Q: The target is a DUF3764 domain-containing protein from Chloroflexota, possibly just one domain of it.

Target sequence: MSTIMVINNTVEDYDRWRAIFDSQKDARLEYGIVQKALYQNKAEPNKVIGIFEVEDMARVQAYMKHIEEAGIMDDAGLIDNQATPVNDVS

Starting nanobody, numbered sequentially along the chain: EVQLVESGGGLVQPGGSLRLSCAASGSTLSRKNLAWYRQAPGKGRELVAGITNRGDINYADSVKGRFTISRDNAKNTLYLQMNSLRPEDTAVYYCAFSLFGGFITEENIYWGQGTLVTVSS

The predicted pose of the binder on its target:
Amino acid sequence: MSTIMVINNTVEDYDRWRAIFDSQKDARLEYGIVQKALYQNKAEPNKVIGIFEVEDMARVQAYMKHIEEAGIMDDAGLIDNQATPVNDVS
Amino acid sequence: EVQLVESGGGLVQPGGSLRLSCAASGSTLSRKNLAWYRQAPGKGRELVAGITNRGDINYADSVKGRFTISRDNAKNTLYLQMNSLRPEDTAVYYCAFSLFGGFITEENIYWGQGTLVTVSS
Repeated sequence: MSTIMVINNTVEDYDRWRAIFDSQKDARLEYGIVQKALYQNKAEPNKVIGIFEVEDMARVQAYMKHIEEAGIMDDAGLIDNQATPVNDVS
Repeated sequence: EVQLVESGGGLVQPGGSLRLSCAASGSTLSRKNLAWYRQAPGKGRELVAGITNRGDINYADSVKGRFTISRDNAKNTLYLQMNSLRPEDTAVYYCAFSLFGGFITEENIYWGQGTLVTVSS
């Protein structure tokens, strides 16, 4: 059963964050995390919104623990990460 | 390896004060939403105080006005100042941070080992 996650990130520097984010595509896929969309705030370029389809929350948590333990969040300059699972009500 | 180590617990009389510290290694706390939880014997863990990475603070109603949460980003340390302690504050106190700011479950929280606070005459 899949879930849609809305991720709101604030980062120190968009380009630095984006390079590391892009490098993690295959790792996210191995954890069942599929990018559906990625948006950058027009007025605040260091605020990013991601839409992800996730296989299950346990695998998301495992991925997040992995990137924390590996220092990847710090390397990417992640300031704030707000995650919201949502229903599709369309 | 991420480790959270609490200190500052002990035995104190009612009305007394203690200051708890939580030192982190393997993770930078300045980017984290941080919290103190406590667990009294035979009860589940309950939130005591939280501080977001933006500095927003909340407290459980039972500790408002008596406890103060703070952090020192240069020392990578979280604090809980506990004043006017009561016997019902007796518990193991844990520091914690969440991997997510908007969705918190026990599975996405890093926990310290705990420090015991005993309030009795």

A: None of these binders has been made or tested; all structures and binding effects are predictions.

Q: What does Asn33→Leu + Phe100→Ser + Thr105→Asp + Tyr110→Asp do to the nanobody?

A: It is predicted to be deleterious, so the starting design remains the incumbent, the best so far. The mutant loses two aromatic rings from CDR3 and a polar group from CDR1. Neither design has a reliable placement on the target, so contacts cannot explain the result.

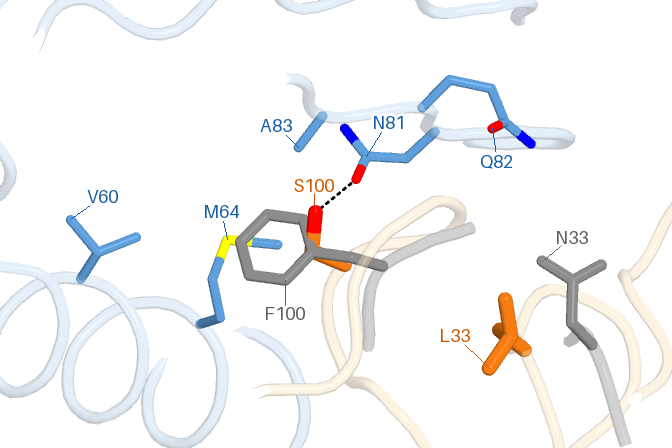
Phe100→Ser and Asn33→Leu with target Val60, Met64 and Asn81 to Ala83; old side chains are gray, new ones orange and target residues blue. Here and below, any dashes link polar atoms that lie close in one sampled model; the description keeps to bonds found in a majority of the models.

Q: And Leu99→Phe, in CDR3?

A: It is predicted to be neutral, and the incumbent stays. The side chain remains hydrophobic and grows larger, but the docking is still uncertain.

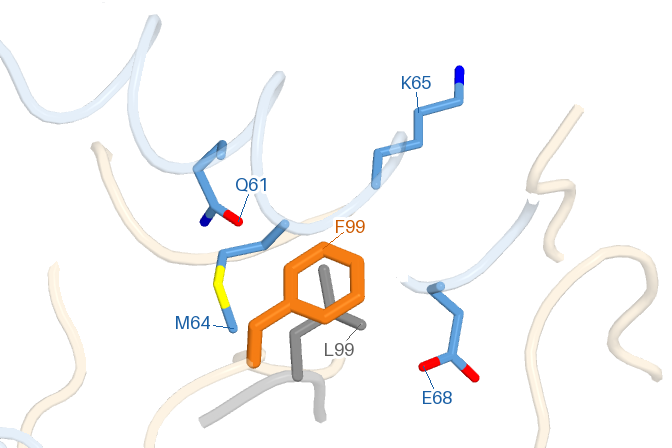
Leu99→Phe with target Gln61, Met64, Lys65 and Glu68.

Q: What about Ser27→Lys + Thr28→Asp + Arg31→Leu + Arg54→Tyr?

A: The calculation disfavors it. These edits rearrange the charges of CDR1 and remove one from CDR2, with no dependable interface emerging to show why that hurts.

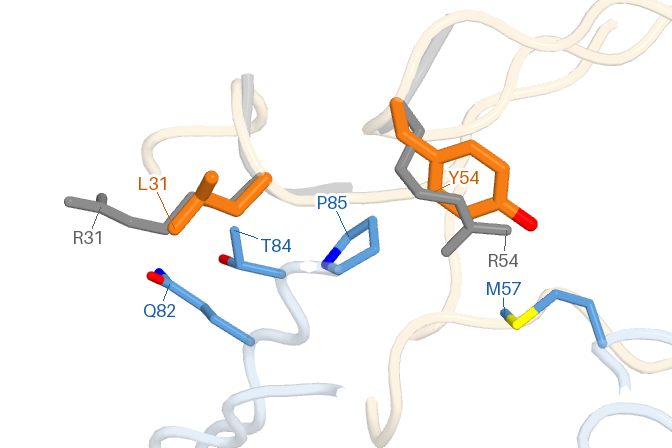
Arg31→Leu and Arg54→Tyr with target Met57, Gln82, Thr84 and Pro85, the old binder overlaid on the new pose.

Q: How does Ser27→Phe fare?

A: Predicted affinity decreases. A bulky ring replaces a small hydroxyl side chain in CDR1, but the binding mode is too unclear to give a cause.

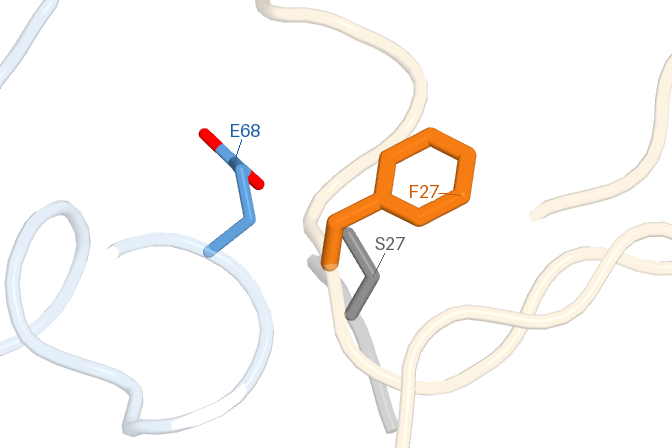
Ser27→Phe with target Glu68.

Q: What comes of Gly101→Met + Glu107→Gln?

A: Predicted affinity is about unchanged, so neither edit is kept. CDR3 gives up a flexible glycine and a negative charge without finding a definite site.

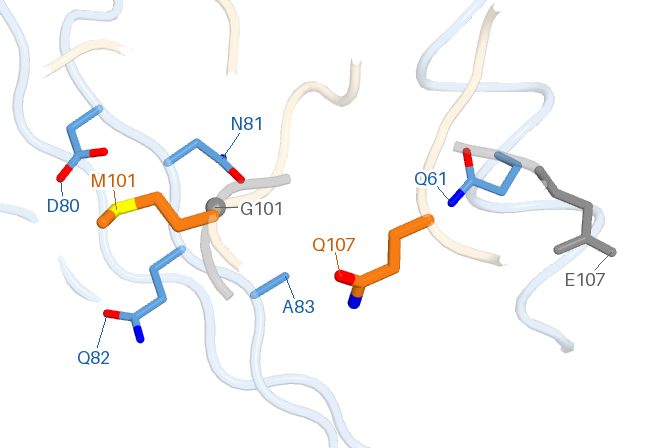
Gly101→Met and Glu107→Gln with target Gln61 and Asp80 to Ala83.

Q: And Phe100→Lys + Gly101→Phe?

A: The modelled interaction gets weaker. In effect, the ring moves one place along CDR3 and a positive charge takes its old spot. There are no trustworthy contacts to compare.

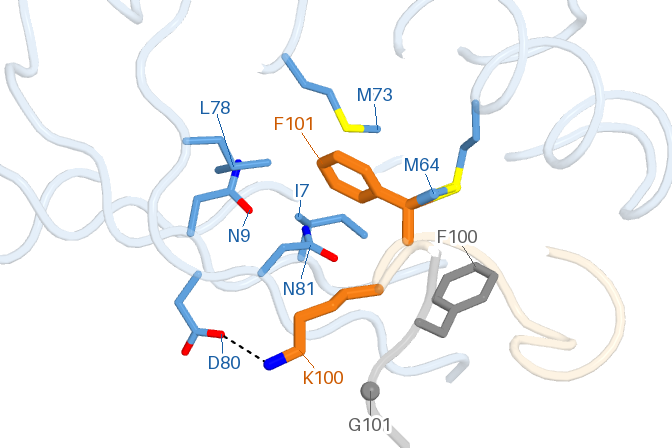
Gly101→Phe and Phe100→Lys with target Met64, Met73, Leu78 and Asn81, the old binder overlaid on the new pose.

Q: What happens with Ser27→Leu + Phe100→Met + Phe103→Arg + Asn108→Gln?

A: This mutant is predicted to be deleterious. CDR3 loses two phenylalanines and CDR1 gains a hydrophobic side chain. The placement remains unresolved, and no single edit can be blamed.

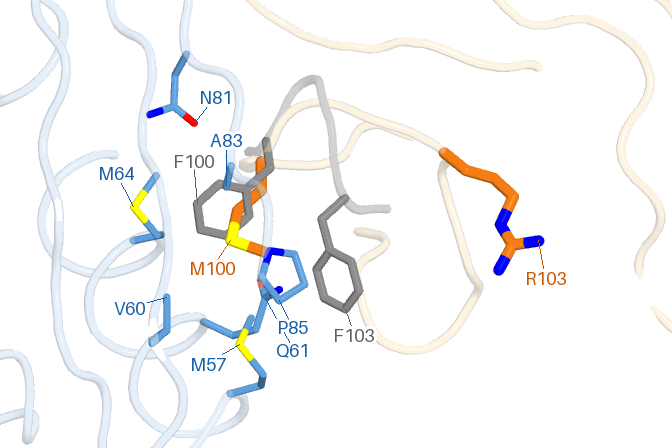
Phe100→Met and Phe103→Arg with target Met57, Val60, Met64 and Ala83.

Q: What does Phe97→Pro do?

A: It is disfavored by the calculation, leaving the starting design as the incumbent. Proline restricts the backbone and lacks an amide hydrogen, which might distort the base of CDR3, though no reliable complex supports that guess.

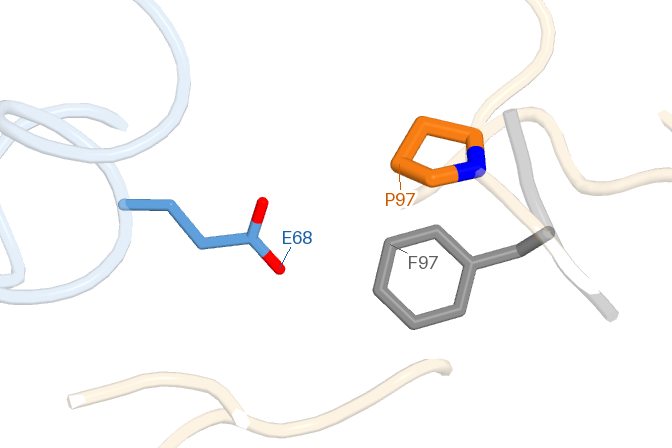
Phe97→Pro with target Glu68.

Q: How about Asn33→Asp + Ile57→Thr + Phe100→Met + Ile109→Asp?

A: The combination is predicted to be beneficial and becomes the incumbent. The nanobody now has a well-defined position. In CDR3, its Met100 rests against target Met57 and Ala83, a nonpolar patch spanning a helix and a strand that plausibly suits a flexible, hydrophobic side chain. Its Asp109 hydrogen-bonds to target Gln61 and lies against Lys65, a polar setting that should suit aspartate better than isoleucine.

Binder Asp33 in CDR1 and Thr57 in CDR2 make no persistent contact. The credit belongs to the set, particularly as Met100 also appeared in a disfavored mutant.

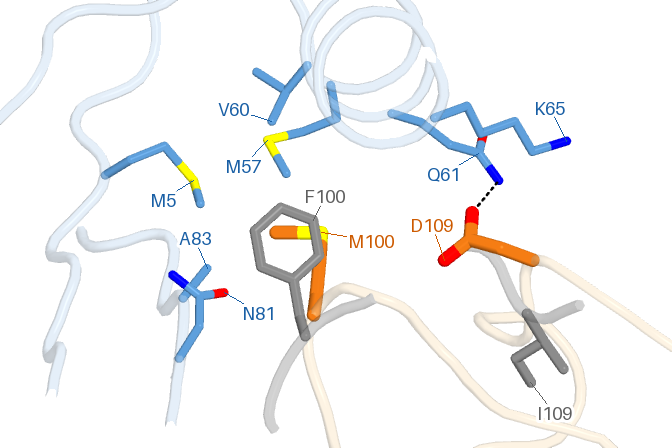
Phe100→Met and Ile109→Asp with target Met57, Val60, Gln61, Lys65 and Ala83.

Q: On that background, what does Ser27→Lys + Met100→Thr give?

A: Predicted affinity decreases sharply, and the incumbent stays. Binder Ser27 hydrogen-bonds to target Glu68 and Met100 covers the nonpolar patch, whereas the mutant has no settled placement. Threonine may be too short and polar for the patch, and lysine too long for serine's spot despite its complementary charge. Either could be responsible.

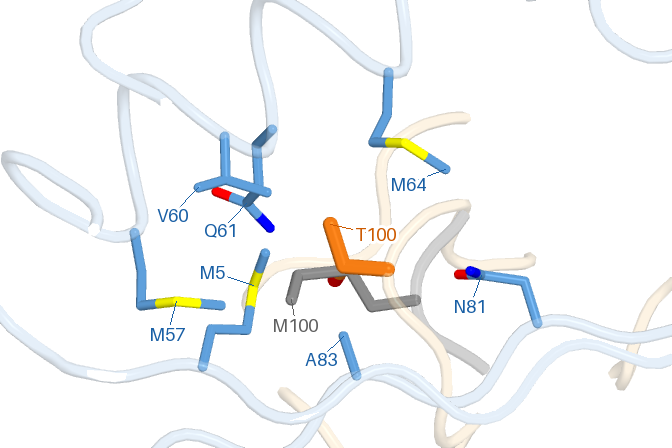
Met100→Thr with target Met57, Val60, Met64 and Ala83.

Q: And Thr28→Gly, in CDR1?

A: The calculation finds it neutral, so Thr28 is retained. Glycine forfeits threonine's hydrogen bond to target Asp74. Meanwhile, binder Arg31 gains a salt bridge to target Glu68 and contact with Met73, and binder Met100 forms a backbone-to-backbone hydrogen bond with target Ala83. These gains may offset the loss.

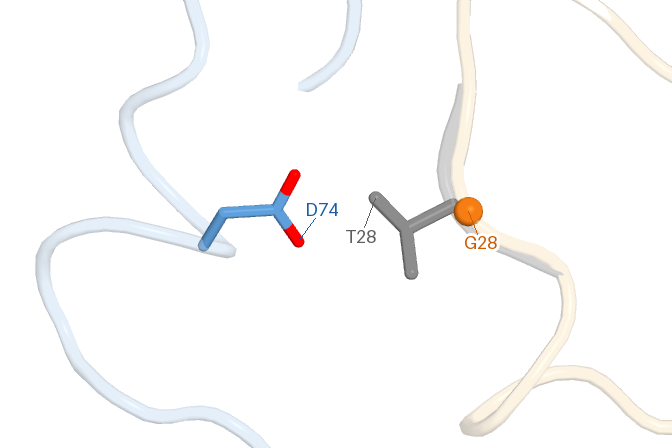
Thr28→Gly with target Asp74.

Q: What is the effect of Arg31→Thr + Glu107→Asp?

A: The modelled interaction gets stronger, and this mutant takes over as the incumbent. In CDR1, Thr31 keeps arginine's contact with target Ile79 but gives up its salt bridge to Glu12. In CDR3, Glu107 has no lasting partner, while the shorter Asp107 makes a backbone-mediated hydrogen bond with target Gln61.

Hydrogen bonds also appear along the target's strand: binder Asp33 to Gln82, Leu99 to Asn81 through a backbone group, and Met100 to Ala83 between backbones. The smaller side chains may let the loops seat better, though their separate contributions are unknown.

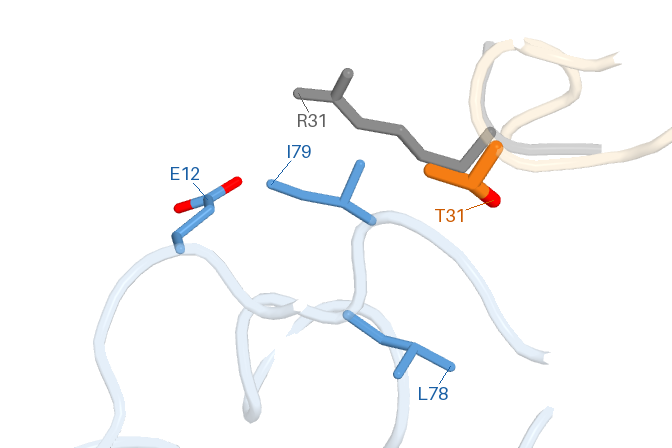
Arg31→Thr with target Glu12, Leu78 and Ile79.

Q: What about Lys32→Arg + Asn108→Ser?

A: It is strongly disfavored by the calculation, and the docking becomes unreliable. In the incumbent, Lys32 of CDR1 forms a salt bridge with target Glu68, while Asn108 of CDR3 only grazes target Gln61. Arginine keeps the charge, but its broader tip may fit poorly. Serine could also alter the shape of CDR3.

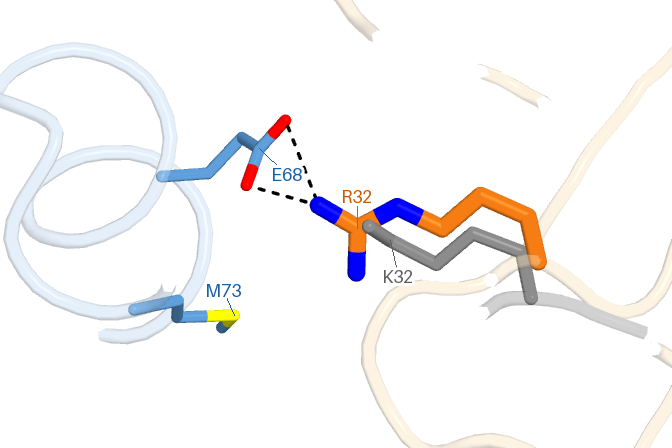
Lys32→Arg with target Glu68 and Met73.

Q: How does Gly26→Ile do?

A: Predicted affinity decreases steeply, and the edit is dropped. Binder Gly26 only brushes target Glu68, yet the mutant loses its defined binding mode. So faint a contact explains little. Isoleucine may crowd the site or prevent a CDR1 backbone shape that glycine allows.

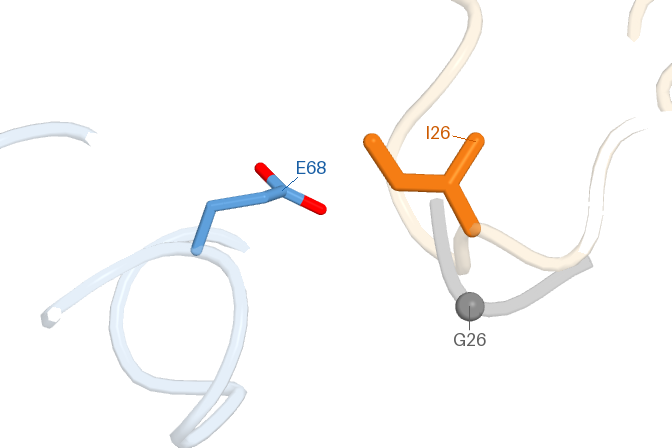
Gly26→Ile with target Glu68.

Q: And Asn53→Val, in CDR2?

A: The modelled interaction gets much stronger, making this the new incumbent. Binder Asn53 hydrogen-bonds to target Asp80 and the backbone of Ile79, and also lies against Asp80. Valine keeps only that close contact, so the contacts alone do not account for the gain. Perhaps those bonds barely repay the cost of stripping water from asparagine, or branched valine steadies the loop.

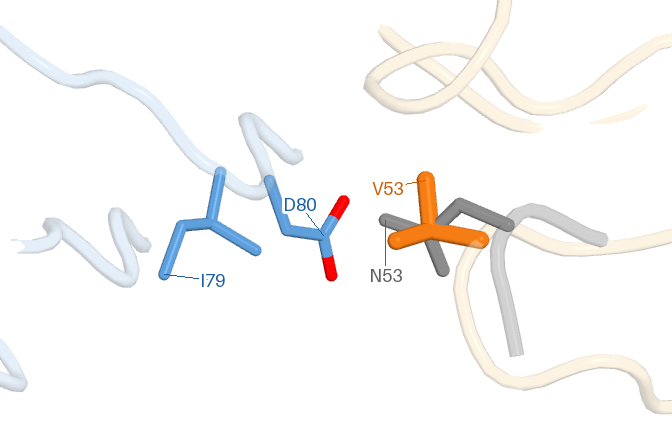
Asn53→Val with target Ile79 and Asp80.

Q: What does Gly26→Pro + Ser27→Asn + Asp33→Ile + Tyr110→Gly do?

A: It is predicted to be highly deleterious, with no clear placement left, so the incumbent stands. The edits replace binder Ser27, bonded to target Glu68, and Asp33, bonded to target Gln82. They also remove the CDR3 ring of Tyr110, which lies against target Lys65 and Glu69 and hydrogen-bonds to the latter. Proline may strain CDR1 too. Any relief from removing Asp33's negative charge near target Asp80 appears to be outweighed.

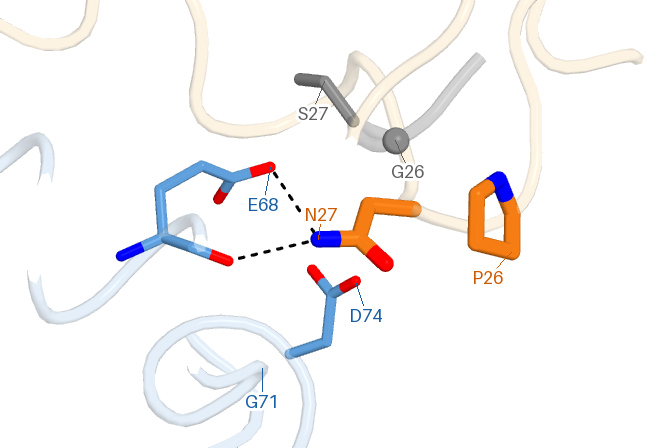
Ser27→Asn and Gly26→Pro with target Glu68, Gly71 and Asp74.

Q: And Ser27→Ala + Leu99→Tyr + Met100→Ala + Tyr110→Asp?

A: The modelled interaction gets far weaker, and the mutant cannot be placed reliably. In the incumbent, Leu99 nestles against target Met64, Lys65 and Glu68, where tyrosine may be too large. Met100 covers target Met57, Val60 and Ala83, which alanine is probably too small to do. Ala27 lacks the hydroxyl that bonds to target Glu68, and Asp110 would put a negative charge beside target Glu69. The effects cannot be separated, and none of the edits is kept.

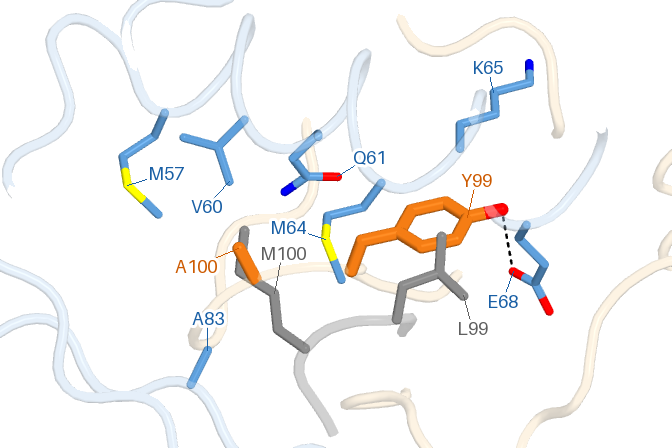
Met100→Ala and Leu99→Tyr with target Met57, Val60, Met64, Lys65, Glu68 and Ala83.

Q: Which design is best overall?

A: The one carrying Arg31→Thr + Asn33→Asp + Asn53→Val + Ile57→Thr + Phe100→Met + Glu107→Asp + Ile109→Asp. Its predicted binding is far stronger than the starting design's, and its modelled interface is well defined.

Its sequence: EVQLVESGGGLVQPGGSLRLSCAASGSTLSTKDLAWYRQAPGKGRELVAGITVRGDTNYADSVKGRFTISRDNAKNTLYLQMNSLRPEDTAVYYCAFSLMGGFITEDNDYWGQGTLVTVSS

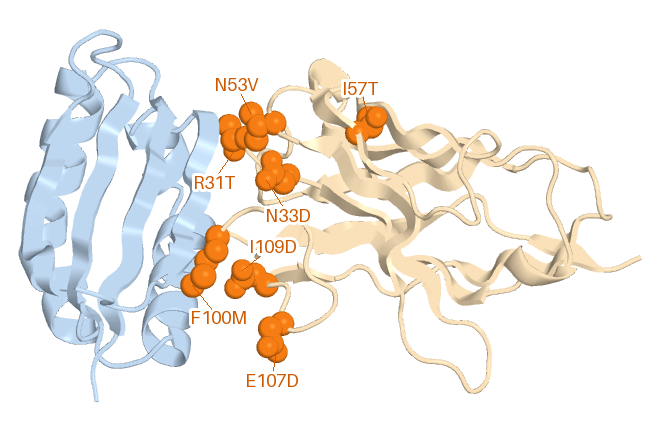
The whole final complex, with the target pale blue, the binder pale orange and side chains that differ from the start as orange spheres.

Q: What does this target want from a binder?

A: The predictions favor a hydrophobic CDR3 center between the target's helical face and strand. Binder Leu99 lies against target Met64, Lys65 and Glu68, and Met100 against Met57, Val60 and Ala83, with backbone hydrogen bonds tying the pair to Asn81 and Ala83.

Around that center they favor polar partners: binder Asp107 and Asp109 for target Gln61, Asp109 and Tyr110 for Lys65, Tyr110 for Glu69, and Ser27 and Lys32 for Glu68. Along the strand they favor compact side chains, with binder Thr31 on target Ile79, Asp33 at Gln82 and especially Val53 on Asp80. Binder Thr28's bond to target Asp74 appears dispensable.

They argue against replacing binder Gly26 with a bulky residue. Mutants that shorten Met100, remove the Tyr110 ring, or replace Ser27 or Lys32 are also disfavored, although at this interface those edits all come in combinations, so each warning is tentative.